Student: What surface of the target does the binder cover?

Tutor: The target is a bacterial gluconate 2-dehydrogenase subunit 3 family protein. The binder, an antibody Fv, covers a patch of helix, strand and loop where aromatic side chains lie among charged ones.

Student: Here is the target sequence: MSAERGSTDQVDDLIELLAPFIDPIIERINVDEFTTVEFIDVMQQDPPTAAAYAEAVRRWHENNPEYAKLVIHGQVIPQLLRRSALVEWAGFAYGEHDPYAVPAWWRKTRST

And here is the starting binder: VH: QVQLQESGPGLVKPSETLSLTCTVSGFSLTRYSLHWVRQAPGKGLEWLGVIEHRGKKGYNTPFTSRLTISVDTSKNQFSLKLSSVTAADTAVYYCARQDNEAFAHWGQGTLVTVSS VL: EIVLTQSPDFQSVTPKEKVTITCRASQSVFDVLHWYQQKPDQSPKLLIKHASTLESGIPSRFSGSGSGTDFTLTINSLEAEDAATYYCQQGRTGRATFGQGTKLEIK

Computed backbone of the complex, before any changes:
Amino acid sequence: MSAERGSTDQVDDLIELLAPFIDPIIERINVDEFTTVEFIDVMQQDPPTAAAYAEAVRRWHENNPEYAKLVIHGQVIPQLLRRSALVEWAGFAYGEHDPYAVPAWWRKTRST
Amino acid sequence: QVQLQESGPGLVKPSETLSLTCTVSGFSLTRYSLHWVRQAPGKGLEWLGVIEHRGKKGYNTPFTSRLTISVDTSKNQFSLKLSSVTAADTAVYYCARQDNEAFAHWGQGTLVTVSS
Amino acid sequence: EIVLTQSPDFQSVTPKEKVTITCRASQSVFDVLHWYQQKPDQSPKLLIKHASTLESGIPSRFSGSGSGTDFTLTINSLEAEDAATYYCQQGRTGRATFGQGTKLEIK
């Protein structure tokens, strides 16, 4: 637990921390397509997942929570979504502004 | 099999409108972001614009006043119109499909020459 | 606007050598940086996506690394067929930008 907070591979540590929560959140979203921001909003509504997100912020060793959001929203969450078999990247979300991440659409896959 | 194929005139006169069509097969053009990219002879790649899967468009800044991208789903085609062309618009024009943020599928390209 | 600057512009290379090409972004693109190969009179071919993920069907001698602003494409044992122009491309802004290209020729 503490070794993960001090790791020089902090992005990989956050990926490991958040990975178990990704597919359950995708399954809770009742529409076929969603944005990265919408996904993160659902994470915040689920207490165990919101707690893991808060732990990710705490592990990032920064006095500036905005920098933690850049890493989590801009790198960690997109990498996890790209690895999930439950979604595919569906396009850049033109018309959206996201100071922390690339605005992106994700589309649920229907394969079993 | 995913395929994209550009077509249009090889020669366009200065001040006229360049019109190109990309015909697609092997996928639904309304499920992907579709782009135009060009390459002047001996030069690098220049992104022109996109029509994304939900119908929104984005154009490279120098082209916003001259460029129109449109789609015809009944013909499996998307198109480029570039108005008021000059010799600087001479290039090979590519259409491309974006997968996972990258351009994974490209057409063969079509050369358009702007000359009197 | 995000500017991508590649180095070198041109390199004459010997087969079986290790070749390194760099791409420097004027501002962070996270890991949304892709590499393409283009041979004369051909369309660009995707090699590497998201800085380090090798596209299916691409030989393992190609690899990529980096994040943020500094990125590297490596060819670990150059083959004659690798003579081509290589481009990096960013996807952070939805207004794709390409580097100016790096041309590799075989000695």

Tutor: All structures and outcomes here are computed predictions, not laboratory measurements. H: and L: mark the heavy and light chains, each numbered sequentially, and unprefixed residues are the target's. Each round is built on and compared with the reference, the best design so far.

Student: Rate L:threonine 93 to glutamine as positive, negative, or null for affinity.

Tutor: Negative, the prediction says. In CDR-L3, both side chains only graze Phe92, so the contacts don't explain the drop. The starting design remains the reference.

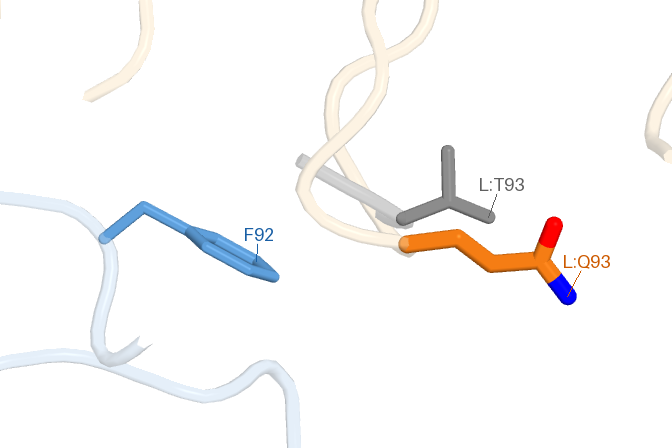
L:threonine 93 to glutamine beside Phe92, with the old side chain gray, the new one orange and the target blue. Dashes in these pictures mark polar contacts in a single prediction; some don't hold up in repeat predictions, and the text doesn't count them.

Student: What happens to binding with H:glutamate 101 to arginine?

Tutor: Predicted binding deteriorates sharply. H:Glu101, in CDR-H3, forms a salt bridge with Arg82 and both hydrogen bonds to and rests against Trp89. The variant cannot be placed reliably. A longer, positive side chain plausibly suits the space beside Arg82 poorly.

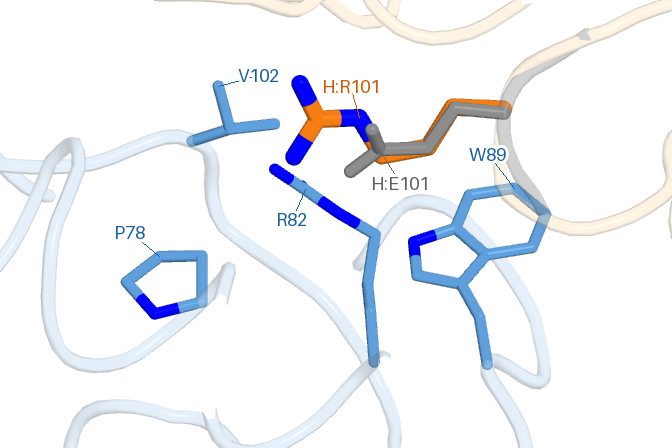
H:glutamate 101 to arginine, laid onto the earlier pose, with Arg82 and Trp89.

Student: Describe the change in affinity from H:arginine 31 to glutamine, H:arginine 54 to valine and H:lysine 56 to tyrosine together.

Tutor: Predicted affinity falls steeply, with no trustworthy pose. In the reference, H:Arg31 in CDR-H1 pairs with Glu88. In CDR-H2, H:Arg54 pairs with Glu33 and leans on Trp105, while H:Lys56 meets Tyr94. Removing two salt bridges may be the cause, but no substitution is isolated.

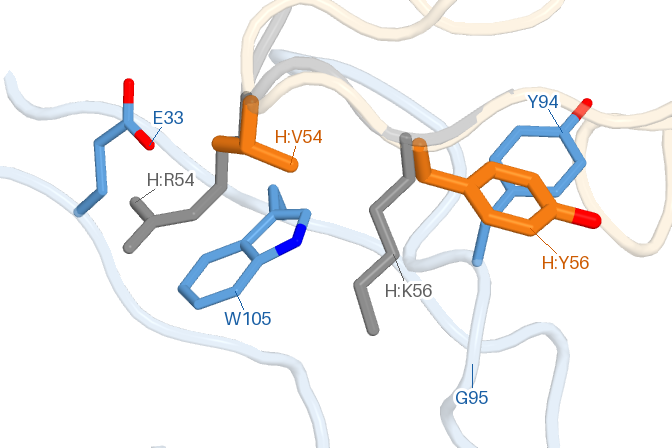
H:lysine 56 to tyrosine and H:arginine 54 to valine, laid onto the earlier pose, with Glu33, Tyr94 and Trp105.

Student: How would you rate H:glutamate 101 to phenylalanine?

Tutor: Strongly negative for predicted affinity, again without a dependable pose. A ring cannot reproduce glutamate's polar bonds to Arg82 and Trp89. Both replacements add bulk and remove the acid, and either change could matter.

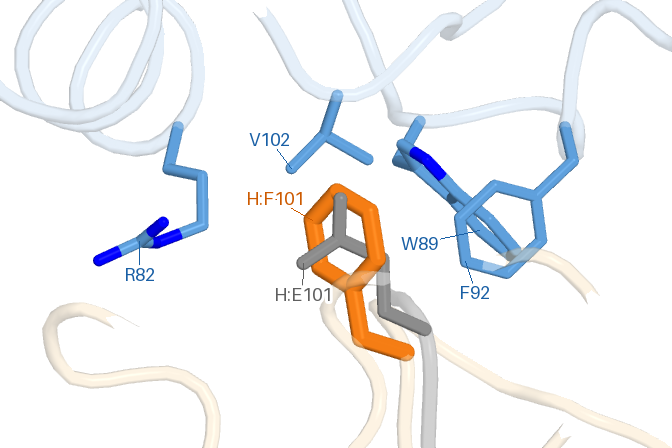
H:glutamate 101 to phenylalanine, with Arg82, Trp89 and Phe92.

Student: What happens when the binder carries H:aspartate 99 to serine?

Tutor: Modelled binding improves, and this becomes the reference. The CDR-H3 aspartate only brushes Trp89, and serine makes no lasting contact. Elsewhere, H:His53 loses its packing against Ala90 and H:Glu101 its hydrogen bond to Trp89, so the contacts leave the gain unexplained.

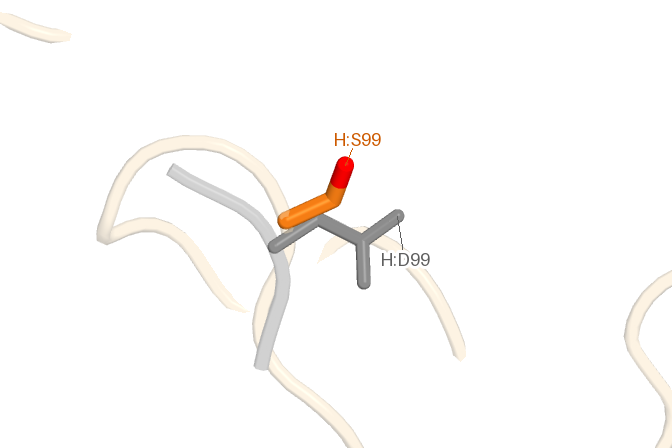
H:aspartate 99 to serine, with no target residue near enough to draw.

Student: Describe the effect of L:glycine 94 to serine.

Tutor: Predicted affinity falls. This CDR-L3 position keeps its backbone hydrogen bond to Tyr94, and serine adds packing against Phe92 and Tyr94. More contact need not help, and the loop may prefer a backbone shape that glycine adopts more easily.

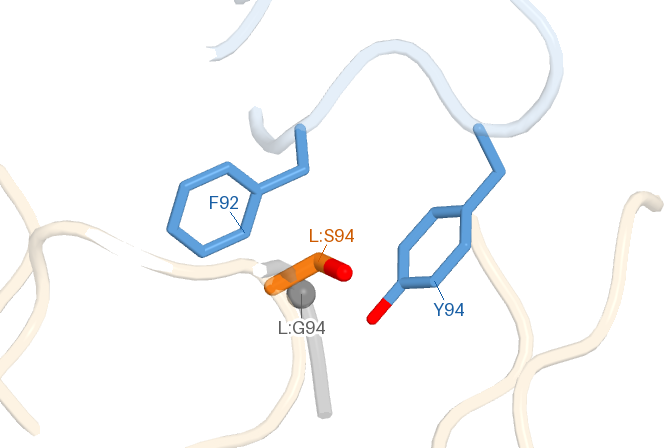
L:glycine 94 to serine, with Phe92 and Tyr94.

Student: Rate L:threonine 93 to alanine.

Tutor: Strongly negative in the prediction. A faint touch on Phe92 gives way to one on Val102, which hardly accounts for it. Since glutamine also does worse, threonine's branched, hydroxyl-bearing side chain may help shape the loop.

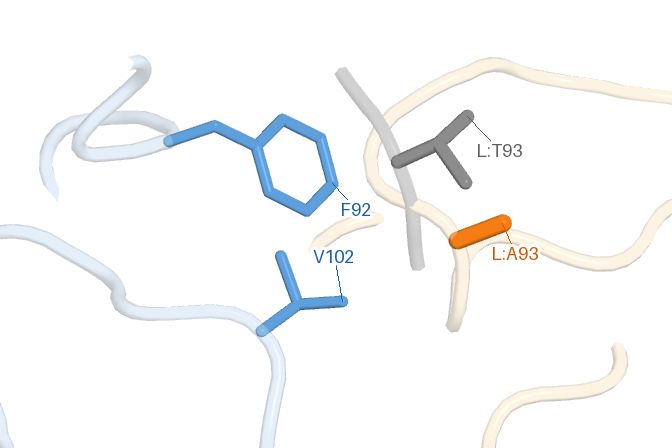
L:threonine 93 to alanine, with Phe92 and Val102.

Student: What happens with L:alanine 96 to glutamate?

Tutor: Binding is expected to stay about level. Alanine, in CDR-L3, has no stable target contact, and glutamate merely skims Phe92 and Tyr94. L:Phe30 gains packing against Val71 without evident benefit, so the reference stands.

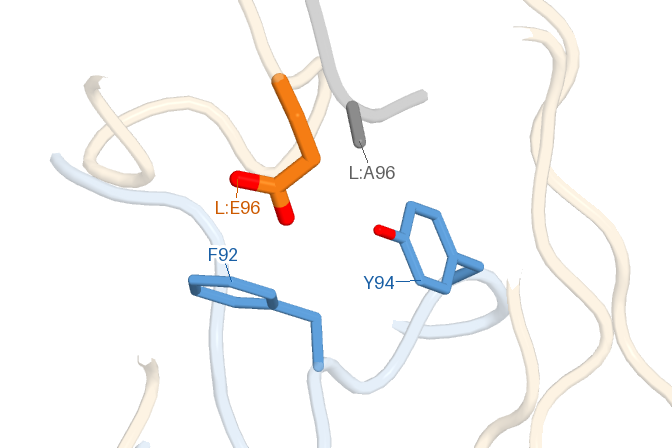
L:alanine 96 to glutamate, with Phe92 and Tyr94.

Student: Describe the change from H:tyrosine 32 to arginine, H:valine 50 to isoleucine and H:histidine 53 to phenylalanine.

Tutor: Predicted affinity falls a long way, and the pose becomes uncertain. In the reference, H:Tyr32 grazes Glu88 and Arg107, H:Val50 sits against Tyr94, and H:His53 rests on Trp105 while hydrogen bonding to Glu33 and the Ala90 backbone. Phenylalanine's ring cannot make those bonds, though any of the three substitutions could be responsible.

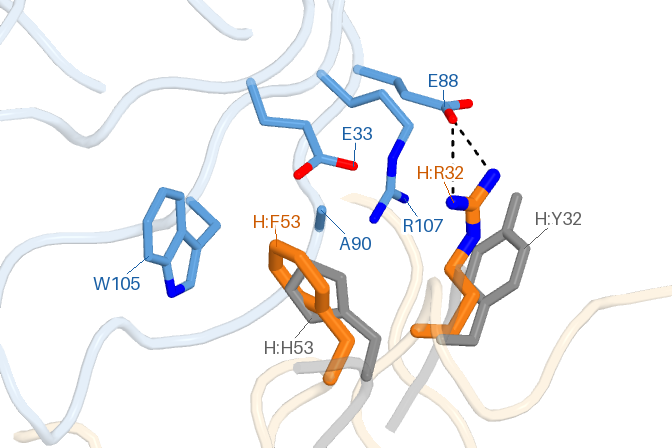
H:histidine 53 to phenylalanine and H:tyrosine 32 to arginine, with Glu33, Glu88, Ala90, Trp105 and Arg107.

Student: Is H:arginine 31 to lysine positive, negative, or null?

Tutor: Null, most likely, for predicted affinity, so arginine stays. Lysine keeps the packing and backbone hydrogen bond with Arg107. It loses the Glu88 salt bridge but also the close approach to Arg107's like charge, and the two may cancel.

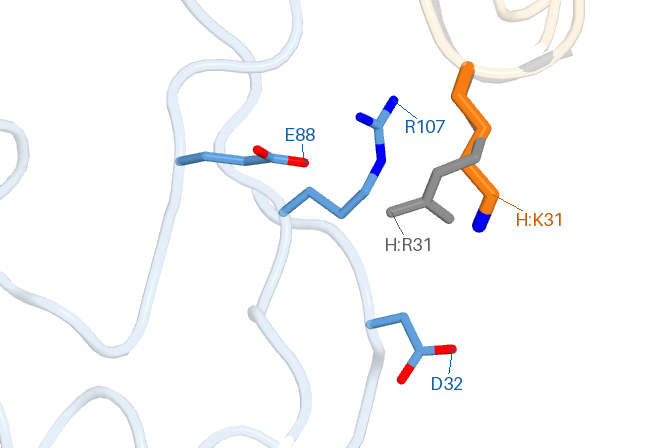
H:arginine 31 to lysine, with Glu88 and Arg107.

Student: What happens with L:phenylalanine 30 to histidine?

Tutor: Computed binding deteriorates. The CDR-L1 phenylalanine lies across Gly74 and Gln75 on a helix and reaches Ala101 and Val102. Histidine, smaller and more polar, keeps only the helix contacts.

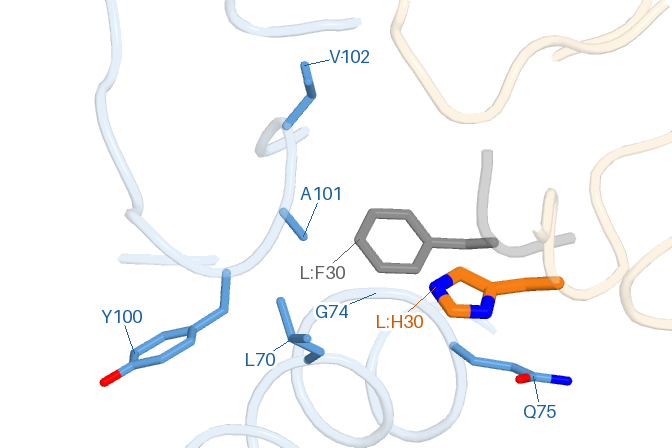
L:phenylalanine 30 to histidine, with Gly74, Gln75, Ala101 and Val102.

Student: Describe the effect of L:phenylalanine 30 to tyrosine.

Tutor: Predicted affinity holds roughly steady, and phenylalanine stays. Tyrosine also keeps only Gly74 and Gln75, so losing Ala101 and Val102 cannot alone explain histidine's result. A larger, six-membered ring may simply cover the helix better.

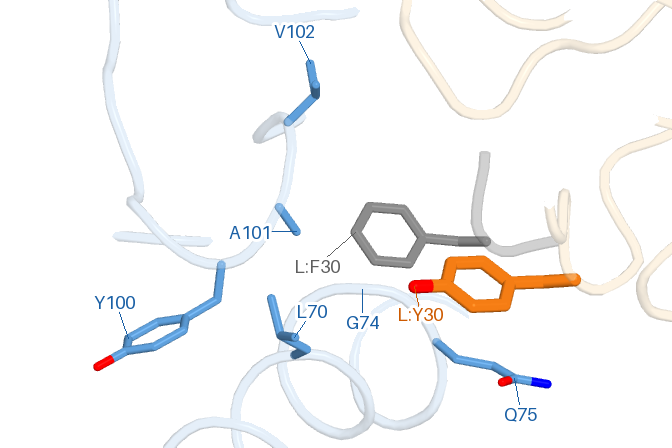
L:phenylalanine 30 to tyrosine, with Gly74, Gln75, Ala101 and Val102.

Student: Rate H:glutamate 52 to aspartate, H:serine 99 to aspartate and L:glycine 94 to serine together.

Tutor: Negative, as modelled. H:Asp52 still meets Tyr94, and H:Asp99 brushes Trp89. L:Ser94 presses against Phe92 and Tyr94 but lacks the backbone hydrogen bond. New packing by H:Asn100 and H:Glu101 doesn't rescue it. Earlier rounds disfavor both L:Ser94 and H:Asp99, so we learn little about H:Asp52.

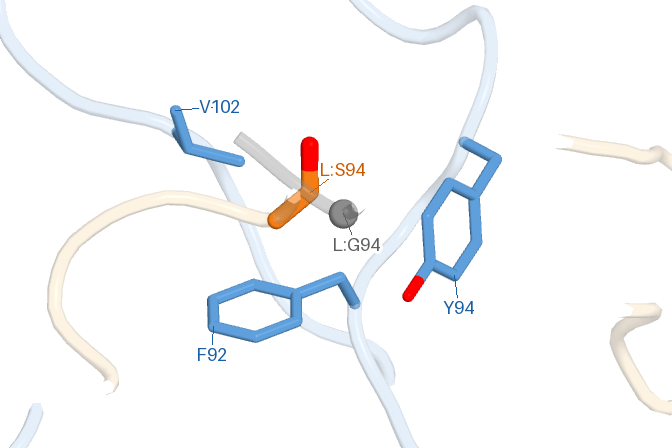
L:glycine 94 to serine, with Phe92, Tyr94 and Val102.

Student: What happens with H:histidine 53 to asparagine, L:aspartate 31 to glutamate and L:arginine 92 to phenylalanine?

Tutor: Predicted binding deteriorates greatly, and the binder shifts. H:Asn53 gives up histidine's hold on Glu33, Ala90 and Trp105. L:Glu31 keeps a hydrogen bond to Gln79 but loses the Arg82 salt bridge. Where L:Arg92 meets Val102, L:Phe92 lies along the helix from Gln75 to Arg82. H:Arg31 also loses its packing and hydrogen bond with Arg107. The blame cannot be apportioned.

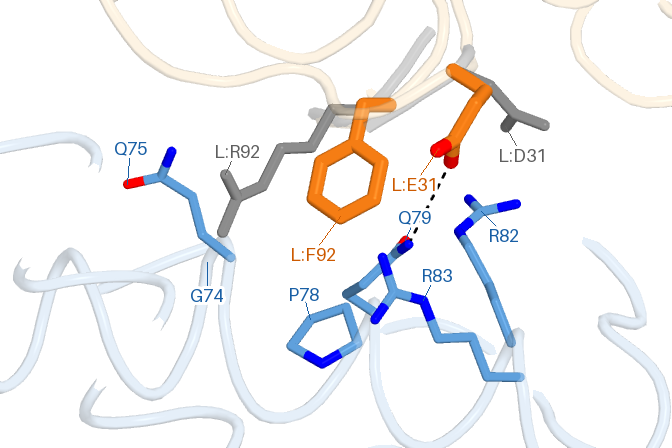
L:arginine 92 to phenylalanine and L:aspartate 31 to glutamate, with the old binder laid onto the new pose beside Gln75, Pro78, Gln79 and Arg82.

Student: Describe the change from L:aspartate 31 to asparagine.

Tutor: Predicted affinity falls. The CDR-L1 aspartate hydrogen bonds to Gln79 and pairs with Arg82, whereas asparagine scarcely reaches Arg82. The two are nearly the same size, which suggests that the charge matters.

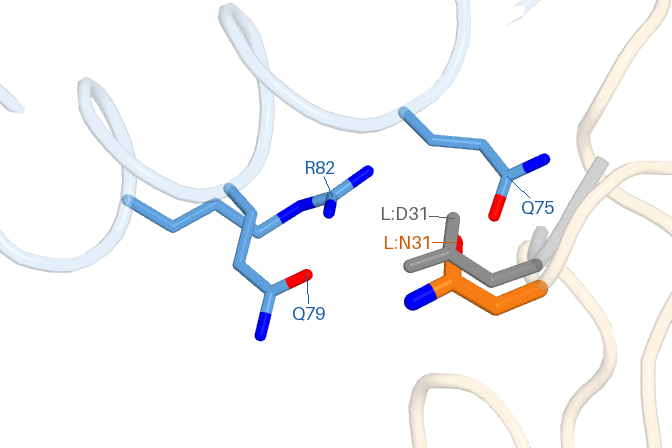
L:aspartate 31 to asparagine, with Gln79 and Arg82.

Student: Rate L:valine 32 to histidine.

Tutor: Positive for predicted affinity, giving a new reference. Valine, in CDR-L1, only skims Arg82 and Val102. Histidine hydrogen bonds to the Gly74 backbone, which valine's side chain cannot do, and that plausibly helps. Meanwhile H:Asn100 settles against Arg82 and Trp89, and H:Glu101 against Phe92. The gain comes despite H:Lys56 leaving Tyr94 and H:Glu101 losing its salt bridge.

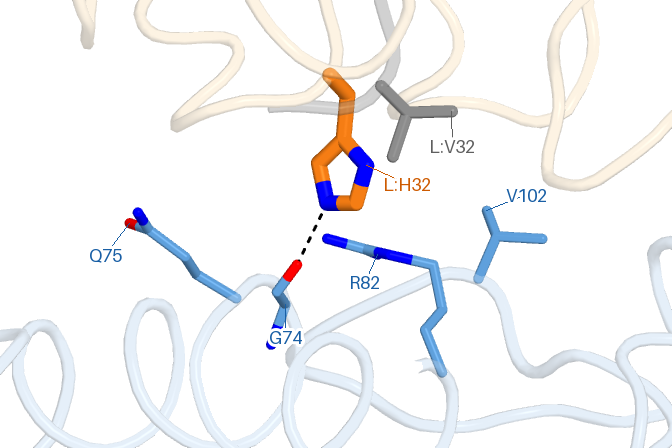
L:valine 32 to histidine, with Gly74, Arg82 and Val102.

Student: What happens with H:glycine 58 to lysine, H:serine 99 to aspartate and L:glycine 91 to serine?

Tutor: Modelled binding improves, and all three carry forward. Where the glycines hardly reach the target, H:Lys58 in CDR-H2 lies against Tyr94 and L:Ser91 in CDR-L3 against Phe92. H:Asp99, like the serine in this reference, just grazes Trp89. H:His53 regains its Ala90 contacts and H:Glu101 its salt bridge, while H:Asn100 loses its packing and H:Glu52 a hydrogen bond to the Tyr94 backbone. Filling space beside the two rings may be what helps, especially as serine outranks H:Asp99 earlier, but this round isolates no substitution.

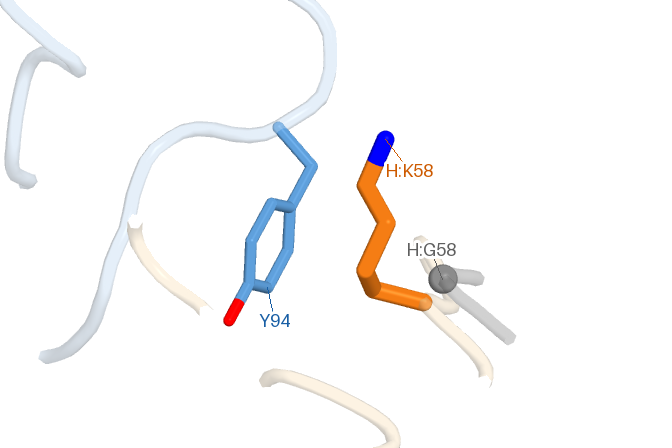
H:glycine 58 to lysine, with Tyr94.

Student: Which design ranks best overall?

Tutor: That one, with this sequence: VH: QVQLQESGPGLVKPSETLSLTCTVSGFSLTRYSLHWVRQAPGKGLEWLGVIEHRGKKKYNTPFTSRLTISVDTSKNQFSLKLSSVTAADTAVYYCARQDNEAFAHWGQGTLVTVSS VL: EIVLTQSPDFQSVTPKEKVTITCRASQSVFDHLHWYQQKPDQSPKLLIKHASTLESGIPSRFSGSGSGTDFTLTINSLEAEDAATYYCQQSRTGRATFGQGTKLEIK

It differs from the start by H:Lys58, L:His32 and L:Ser91. Its predicted binding is far better, and its interface is modelled with confidence.

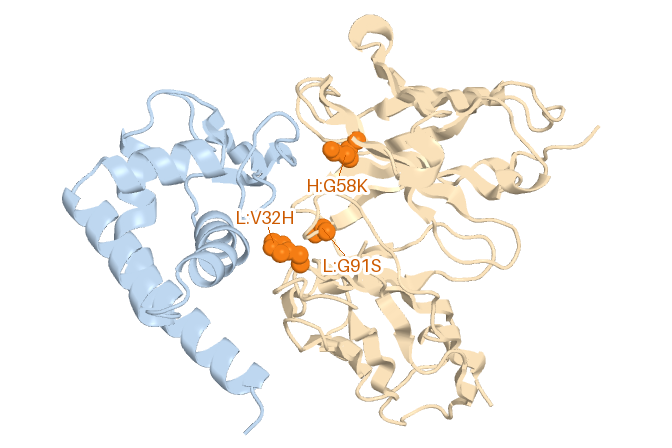
The whole complex, with the target pale blue, the binder pale orange and side chains that differ from the start as orange spheres.

Student: So what does this target want from a binder?

Tutor: The predictions favor matched charges around an aromatic patch. Arg82 takes two acids, L:Asp31 and H:Glu101. Glu33 and Trp105 take the hydrogen bonding ring of H:His53 and the positive H:Arg54, though those two are only varied alongside other substitutions. Lysine can stand in for H:Arg31.

On the helix, they favor a large ring, L:Phe30 or tyrosine, with L:His32 bonding to the Gly74 backbone. Around Phe92 and Tyr94, they favor keeping L:Thr93 and L:Gly94, and taking H:Lys58 and L:Ser91 as a set with H:Asp99.

They argue against neutralizing L:Asp31, replacing H:Glu101 with a bulky or positive residue, swapping L:Phe30 for histidine, or assuming that a residue with little target contact is free to change.